# Redesigning a nanobody against the LytS GAF domain

The target is the GAF domain of the sensor protein LytS from Bacillus subtilis.

Target sequence: LNENSCKSVAAIIHKLTGTDAVSLTDKEKILAHVGAGMDHHIPSKSLITGLSKKVIKTGHIMKAISQEEIECTHAECPLHAAIVLPLTSNGNTIGTLKMYFKSPAGLSQVEEELAEGLAMLFSTQL

Starting nanobody, numbered sequentially along the chain: QVQLVESGGGVVQPGRSLRLSCAASGFTSNTLGMGWYRQAPGKQRELVARIIVPVDYINYADSVKGRFTISRDNSKNTMYLQMNSLKPEDTAVYYCAALFLLPNLPYEEHWGQGTQVTVSS

Modelled complex:
């Protein structure tokens, strides 16, 4: 995974889905973030959350419906919901795709099937 | 140069139907997404329907579910919006938009000029 490819993929997914933010990570840190929260989700500086670590360890999709579940420590973070997916290459989870919403109601705009399809599609591009 | 041209708008009575077309010309391979948006006077542009092409996923605004159908004809590079059971609140300028993937993962977004749909008695 590299930051330039992750930046492009994050921008594409953000544009395609209309979600409030999109983030791509490796196993340690954010590689790209597009949309709301750009001021505190910093590529190559911000570490992954416990939620992202759990997705990487289990290989399972997880959802968050609150800022507490997202585990963002920024006091005024506008992002209050997320769906987090593993990025898989050659049977190994190499990072995550994260799609964020300003409210839990936004999760209905991105069904799990769509999110899985996008993760699979762009895992082959990364 | 990619161009999107909408057609099929007009003035109709409530309860009637219209079919909008969006013809794409120029470079149209590697389409990531296509959709219809609308903007009523004094309001923000809103999504009506969209297709995310590589995963064959279709999304509709709640206000049009069950009444509108989006489709495309790949052989003609044309997208359609079938609008049934039209209501006065569907009155707007309707825009088509498309997102194309370029080599090495950049993208281009293109918009049509819009077609007016007016639903009134």
């Amino acid at each position: 995974l590299n930051e330039n490819s992750c930046k492009s993929v994050a921008a594409i997914i953000h544009k395609l889905t209309g979600t409030d933010a999109v983030s791509l990570t490796d196993k340690e840190k954010i590689l790209a973030h597009v949309g709301a929260g750009m001021d505190h989700h910093i590529p190559s500086k911000s570490l992954i959350t416990g939620l992202s670590k759990k997705v990487i360890k289990t290989g399972h999709i997880m959802k968050a419906i609150s800022q507490e579940e997202i585990e963002c420590t920024h006091a005024e973070c506008p992002l209050h919901a997320a769906i987090v997916l593993p990025l898989t290459s050659n049977g190994n989870t190499i990072g995550t795709l994260k799609m964020y919403f300003k409210s839990p109601a936004g999760l209905s705009q991105v069904e799990e099937e769509l999110a899985e399809g996008l993760a699979m599609l762009f895992s082959t591009q990364l | 140069q990619v161009q999107l041209v909408e057609s099929g708008g007009g003035v109709v009575q409530p309860g009637r139907s219209l079919r909008l077309s969006c013809a794409a010309s120029g470079f149209t391979s590697n389409t990531l997404g296509m959709g219809w948006y609308r903007q009523a006077p004094g309001k923000q542009r809103e999504l009506v329907a969209r297709i995310i092409v590589p995963v064959d996923y279709i999304n509709y605004a709640d206000s049009v579910k069950g009444r509108f159908t989006i489709s495309r004809d790949n052989s003609k590079n044309t997208m359609y919006l079938q609008m049934n059971s039209l209501k006065p609140e569907d009155t707007a300028v309707y825009y088509c938009a498309a997102l194309f993937l370029l080599p090495n993962l950049p993208y281009e977004e293109h918009w049509g000029q819009g077609t007016q749909v007016t639903v009134s008695s």

All structures and binding effects described here are computed predictions, not laboratory measurements.

## Round 1

The binder's CDR3 takes arginine in place of Leu101, which grazes target Ile12, and glycine in place of Asn104, which has no lasting contact. Predicted affinity is essentially unchanged, and the starting design remains the parent.

Arg101 lies against target Ile12 and hydrogen-bonds to Gln125. Contacts come and go elsewhere, which may cancel any benefit.

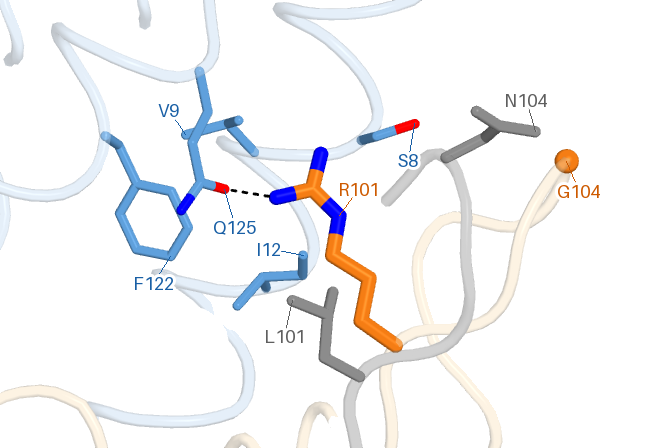
Arginine in place of Leu101 and glycine in place of Asn104, with old side chains gray, new ones orange, and target residues, including Ile12 and Gln125, blue. The close-ups each come from a single predicted structure, whose polar contacts are dashed; the text counts only contacts that most of the models share.

## Round 2

Lysine goes in place of binder Gly33, which skims target Leu16, and phenylalanine in place of Tyr107, which rests on target Ala11, Ile12 and Lys15. The calculation has no real preference, so the parent stays.

Lys33 hydrogen-bonds to the target backbone at Lys15 and Leu16, while Phe107 keeps the tyrosine's partners. Binder Leu32 and Ile52 both lose target Leu16, so the polar gain may be paid for in hydrophobic contact.

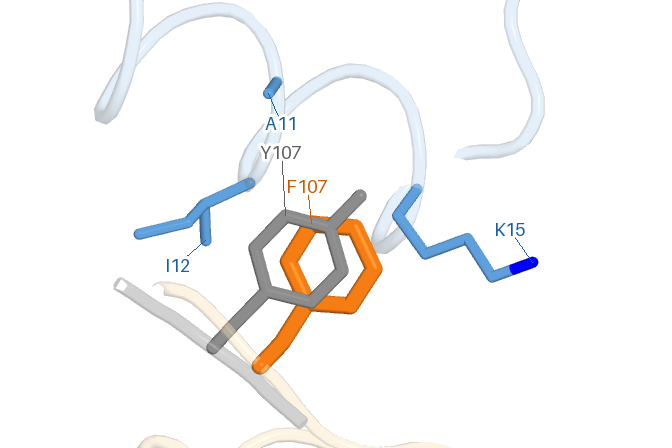
Phenylalanine in place of Tyr107, beside target Ala11, Ile12 and Lys15.

## Round 3

The single replacement is tyrosine in place of Leu99, a CDR3 residue lying against target Lys15 and Leu16. It is predicted to diminish binding and is dropped.

The model cannot place this binder reliably, leaving no new contacts to interpret. Perhaps the phenol ring is too bulky for this spot on the target helix.

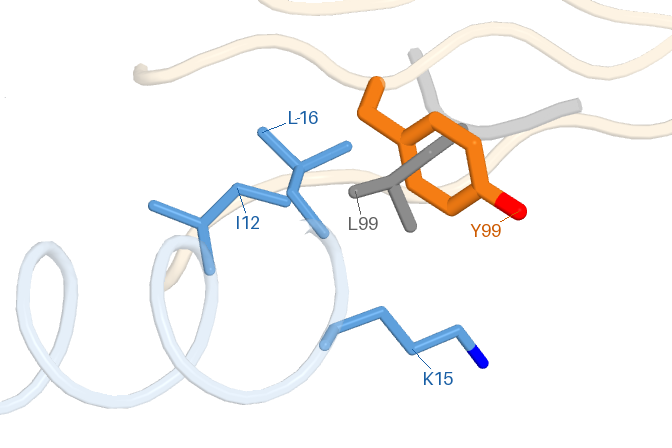
Tyrosine in place of Leu99, with target Ile12, Lys15 and Leu16.

## Round 4

This round puts tryptophan in place of Leu32 in CDR1 and isoleucine in place of Arg50 in CDR2. Both old residues meet target Leu16, the leucine by packing and the arginine by a hydrogen bond to its backbone. Predicted affinity rises sharply, and this design becomes the parent.

The binder shifts on the target. Trp32 spans target Ile12, Leu121 and Phe122, and Ile50 settles against Leu16. The framework joins in, with binder Tyr37 hydrogen-bonding to the backbone of target Lys15 and binder Leu47 meeting target Gly18. A broad ring and an uncharged neighbor for Leu16 plausibly suit this hydrophobic surface, but the round cannot separate their contributions.

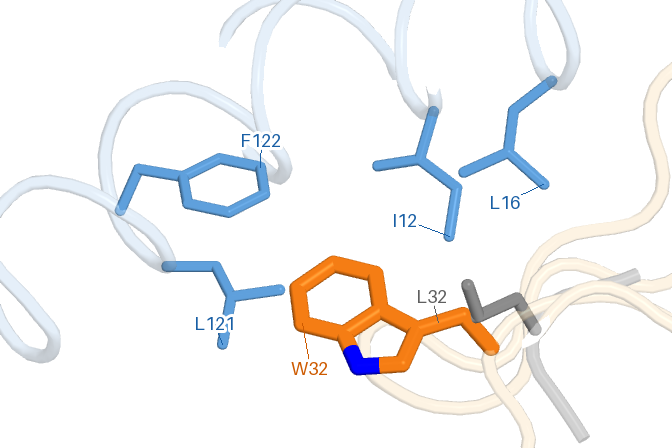
Tryptophan in place of Leu32, among target Ile12, Leu16, Leu121 and Phe122.

## Round 5

CDR2 receives phenylalanine in place of Val55, which sits over target Gly117 and Leu121. The variant is expected to bind about as well as the parent and is not kept.

The ring additionally reaches target Leu114 and Leu118, while binder Asp62 loses its packing with target Gln109. Covering more of this helix does not seem to be enough in itself.

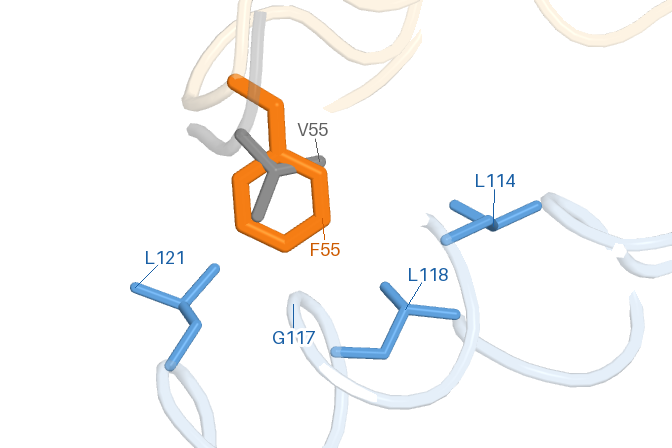
Phenylalanine in place of Val55, with target Leu114, Gly117, Leu118 and Leu121.

## Round 6

Glycine in place of Asn104 is now tried alone, at a CDR3 position with no persistent target contact. Predicted affinity holds level, and the parent is retained.

The glycine finds no partner either, suggesting that this side chain matters little to the interface.

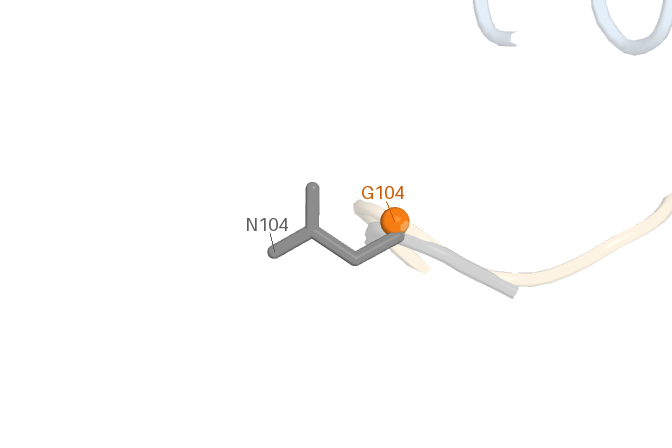
Glycine in place of Asn104, with no target residue near enough to draw.

## Round 7

The binder gets leucine in place of Trp32, which contacts target Ile12, Leu121 and Phe122, and phenylalanine in place of Tyr107, which contacts target Ser8, Ala11 and Ile12. The calculation rates the pair about equal to the parent, which stays.

Leu32 touches target Ile12, Leu16 and Phe122. Phe107 preserves the packing, though a backbone hydrogen bond to target Ser8 disappears. New contacts from binder Leu101 and Leu105 may compensate for the smaller side chains. Tryptophan thus looks dispensable here, hinting that Ile50 matters in round 4.

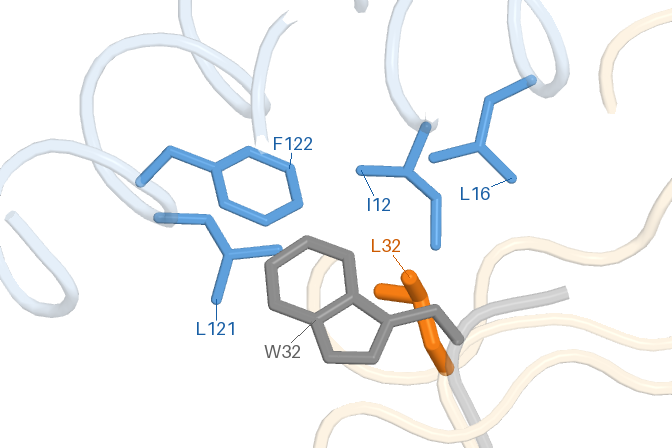
Leucine in place of Trp32, near target Ile12, Leu16, Leu121 and Phe122.

## Round 8

Methionine goes in place of both binder Pro54, which leans on target Leu121, and binder Phe100, which only brushes target Ile12. The result is expected to be a weaker binder and is set aside.

Each methionine repeats its predecessor's contact, so the local contacts do not explain the decline. Losing proline's rigidity might loosen CDR2, but either replacement could be responsible.

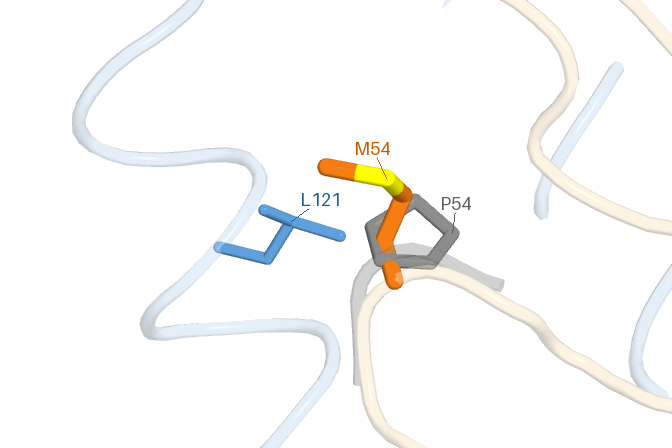
Methionine in place of Pro54, next to target Leu121.

## Round 9

Here the binder has arginine in place of Ile50, which touches target Leu16, and phenylalanine in place of Leu99, which touches target Ile12, Lys15 and Leu16. Predicted affinity falls steeply, and neither is kept.

Arg50 regains its hydrogen bond to the target's Leu16 backbone, but Phe99 loses Ile12. Binder Tyr37 also lets go of target Lys15, and binder Trp32 of target Phe122. Two larger residues around Leu16 may push their neighbors out of position.

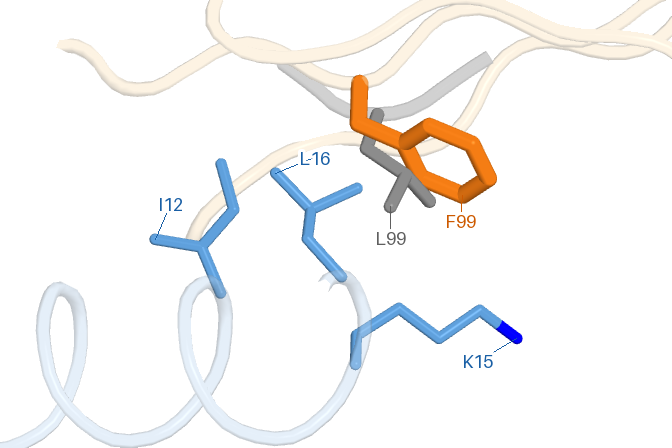
Phenylalanine in place of Leu99, with target Ile12, Lys15 and Leu16.

## Round 10

The replacements are glutamine in place of Val55, which covers target Gly117 and Leu121, and isoleucine in place of Tyr107, which lies along target Ser8, Ala11 and Ile12. The pair is strongly disfavored by the calculation, and the parent stands.

No dependable binding arrangement emerges. A polar amide may suit the hydrophobic patch poorly, or isoleucine may fail to stand in for a flat ring, but both explanations are conjecture.

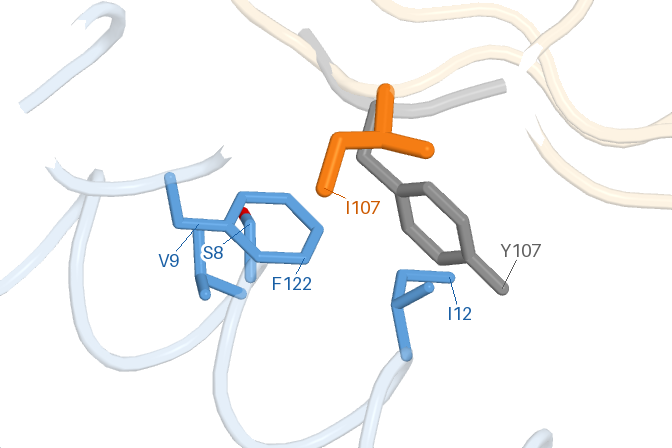
Isoleucine in place of Tyr107, with the old binder laid onto the new pose near target Ser8, Val9, Ile12 and Phe122.

## Round 11

CDR3 takes glycine in place of Pro106, which makes only glancing contact with target Ser8. This is predicted to boost binding slightly, and the variant becomes the parent.

Gly106 is just as marginal to the interface, so contacts do not account for the gain. A freer backbone might let the loop settle more comfortably.

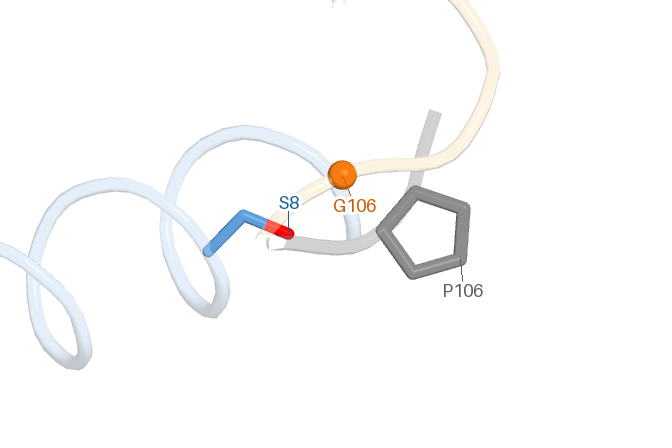
Glycine in place of Pro106, beside target Ser8.

## Round 12

The same loop now has isoleucine in place of Leu99, which meets target Ile12, Lys15 and Leu16, and phenylalanine in place of Tyr107, which meets target Ser8, Ala11 and Ile12. This is expected to be a much weaker binder and is discarded.

Ile99 loses target Leu16, Phe107 trades Ala11 for Phe122, and binder Trp32 and Tyr37 shed contacts. Branching nearer the backbone may fit position 99 poorly. Phe107 appears in two neutral pairs earlier, but those have Pro106, so it may share the blame here.

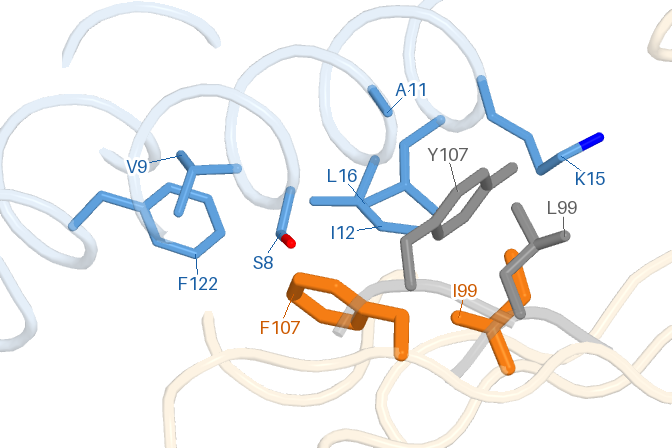
Isoleucine in place of Leu99 and phenylalanine in place of Tyr107, with target residues including Ser8, Ile12, Lys15, Leu16 and Phe122.

## Round 13

Threonine goes in place of binder Asn59, which hydrogen-bonds to the target backbone at Leu16 and Thr17 and touches Leu114. With it comes arginine in place of Leu99, the binder's neighbor to target Ile12, Lys15 and Leu16. Together they are predicted to diminish binding greatly, so the parent is unchanged.

The binder's placement becomes too uncertain to read. Threonine may be too short to make those hydrogen bonds, and arginine would bring positive charge close to target Lys15.

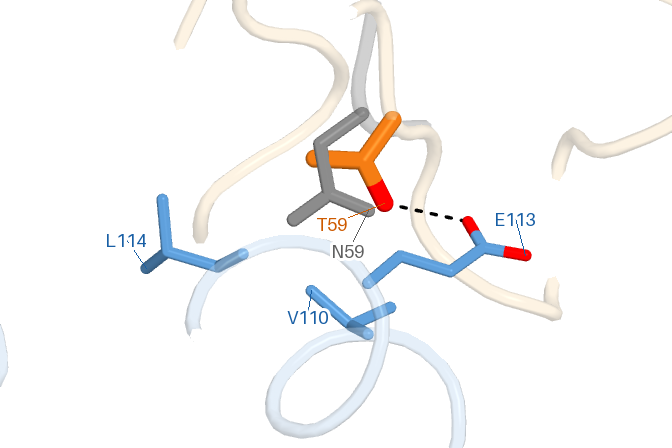
Threonine in place of Asn59, with the old binder laid onto the new pose near target Val110, Glu113 and Leu114.

## Round 14

Leucine in place of Trp32 and phenylalanine in place of Tyr107 return, now alongside Gly106. In this parent the tryptophan touches target Ile12, Leu121, Phe122 and Gln125, and the tyrosine touches Ser8, Ala11 and Ile12. Predicted affinity falls, and the pair is dropped.

The binder repositions, leaving Leu32 against target Ile13 and Leu121, and Phe107 against Ile12 alone. Framework Tyr37 and Leu47 lose target Lys15 and Gly18. Since the pair is neutral in round 7, a more flexible CDR3 may depend more on one or both of the parent's aromatic residues.

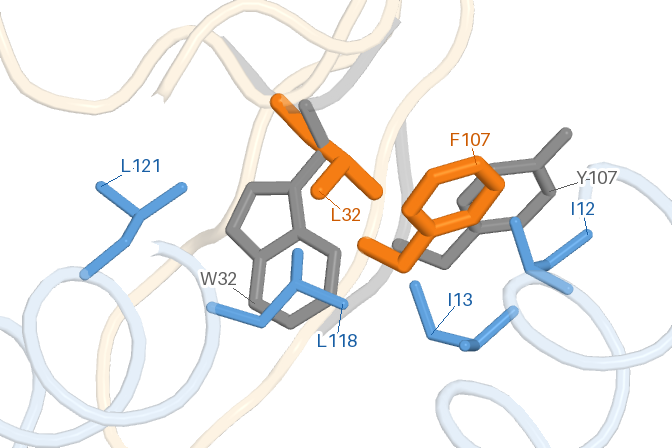
Leucine in place of Trp32 and phenylalanine in place of Tyr107, with the old binder laid onto the new pose near target Ile12, Ile13, Leu118 and Leu121.

## Round 15

The binder takes leucine in place of Val55, which rests on target Gly117 and Leu121, and valine in place of Phe100, which scarcely reaches target Ile12. The combination is favored by the calculation and becomes the parent.

Leu55 adds target Leu118, while Val100 stays peripheral. Framework Trp111 gains target Lys15, although a few other contacts lapse. Leucine may fill the hollow over Gly117 well, but an indirect effect of Val100 on CDR3 is also possible.

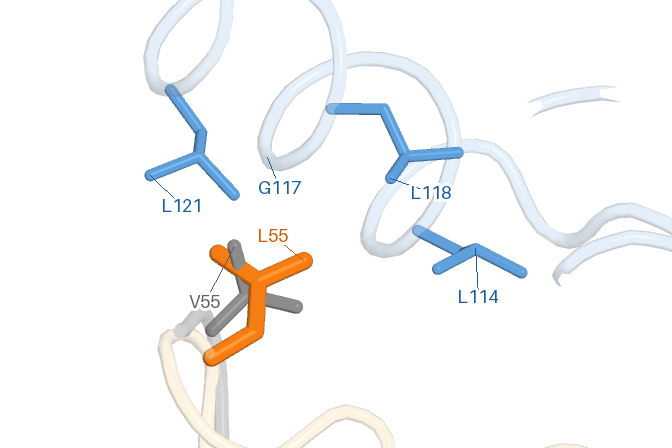
Leucine in place of Val55, with target Leu114, Gly117, Leu118 and Leu121.

## Round 16

Phenylalanine goes in place of both binder Leu55, which contacts target Gly117, Leu118 and Leu121, and binder Leu99, which contacts target Ile12, Lys15 and Leu16. A weaker binder is expected, so both leucines stay.

Phe55 adds target Leu114, whereas Phe99 loses Leu16. Position 99 is a likely contributor, given tyrosine's result in round 3, though giving up Leu55 may also cost something.

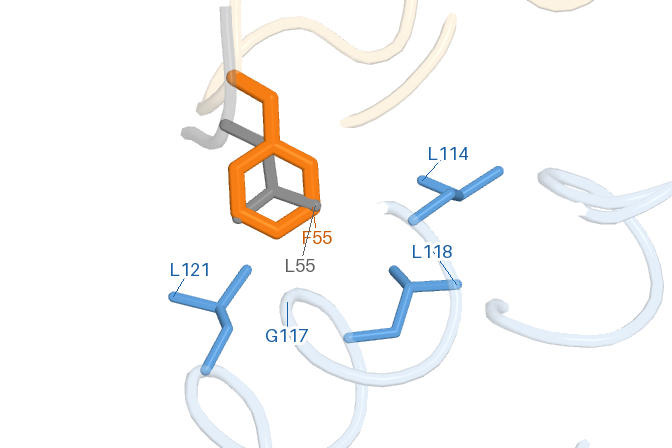
Phenylalanine in place of Leu55, with target Leu114, Gly117, Leu118 and Leu121.

## Round 17

This variant has leucine in place of Trp32, which lies against target Leu121, Phe122 and Gln125, and valine in place of Tyr57, the CDR2 residue covering target Glu113 and Leu114. The calculation heavily disfavors it, and the parent is kept.

Leu32 contacts only target Ile12, and Val57 hardly reaches Leu114. Binder Leu55 also loses target Leu121, and binder Asp62 loses contacts with target Gln109. Shrinking both aromatics probably strips too much packing from this helix.

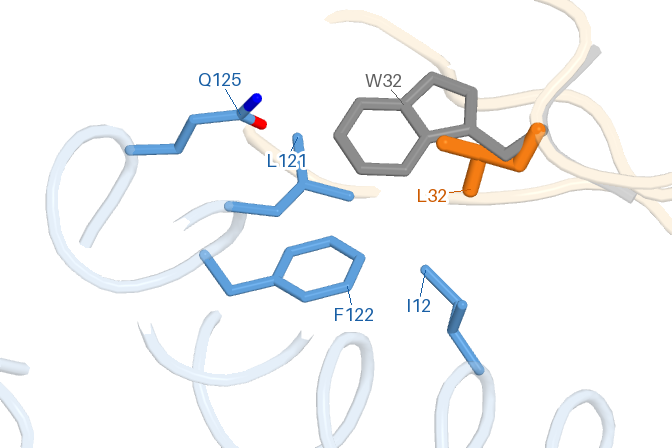
Leucine in place of Trp32, near target Ile12, Leu121, Phe122 and Gln125.

## What this target wants from a binder

The best design overall comes from round 15 and carries Trp32, Ile50, Leu55, Val100 and Gly106. It is expected to be a far stronger binder than the starting nanobody, and its interface is modelled with confidence.

Final sequence: QVQLVESGGGVVQPGRSLRLSCAASGFTSNTWGMGWYRQAPGKQRELVAIIIVPLDYINYADSVKGRFTISRDNSKNTMYLQMNSLKPEDTAVYYCAALVLLPNLGYEEHWGQGTQVTVSS

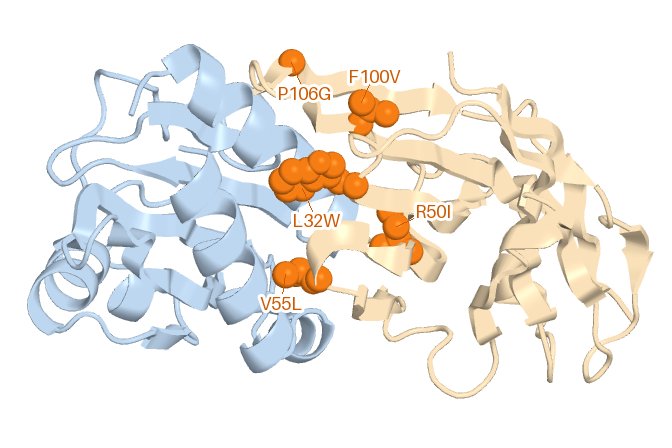
The whole final complex, with the target pale blue, the binder pale orange, and side chains that differ from the start as orange spheres.

The predictions favor hydrophobic coverage of two helical stretches of the target. On the first, target Leu16 is surrounded by the binder's aliphatic Ile50, Ile52 and Leu99, while aromatic Tyr107 covers target Ser8, Ala11 and Ile12. On the second, running from target Glu113 to Gln125, the favored design sets large rings at binder positions 32 and 57, with proline at 54 and leucine at 55. Glycine at binder position 106 adds a slight predicted benefit.

Polar contacts border this core. Binder Tyr37 and Asn59 hydrogen-bond to the target backbone at Lys15 and Leu16, and binder Glu109 forms a salt bridge with target Lys15. Framework Tyr60, Asp62 and Lys65 engage target Ser108 and Gln109.

Above all, the predictions favor keeping binder Leu99: every variant with tyrosine, phenylalanine, isoleucine or arginine there fares worse, although only tyrosine is tested alone. They also argue against shrinking positions 32 and 57 together, or combining a polar residue at 55 with loss of the ring at 107. Extra hydrogen bonds or bulk bring no automatic gain, and the calculation appears to prefer side chains that fit the hydrophobic surface while leaving their neighbors' contacts largely intact.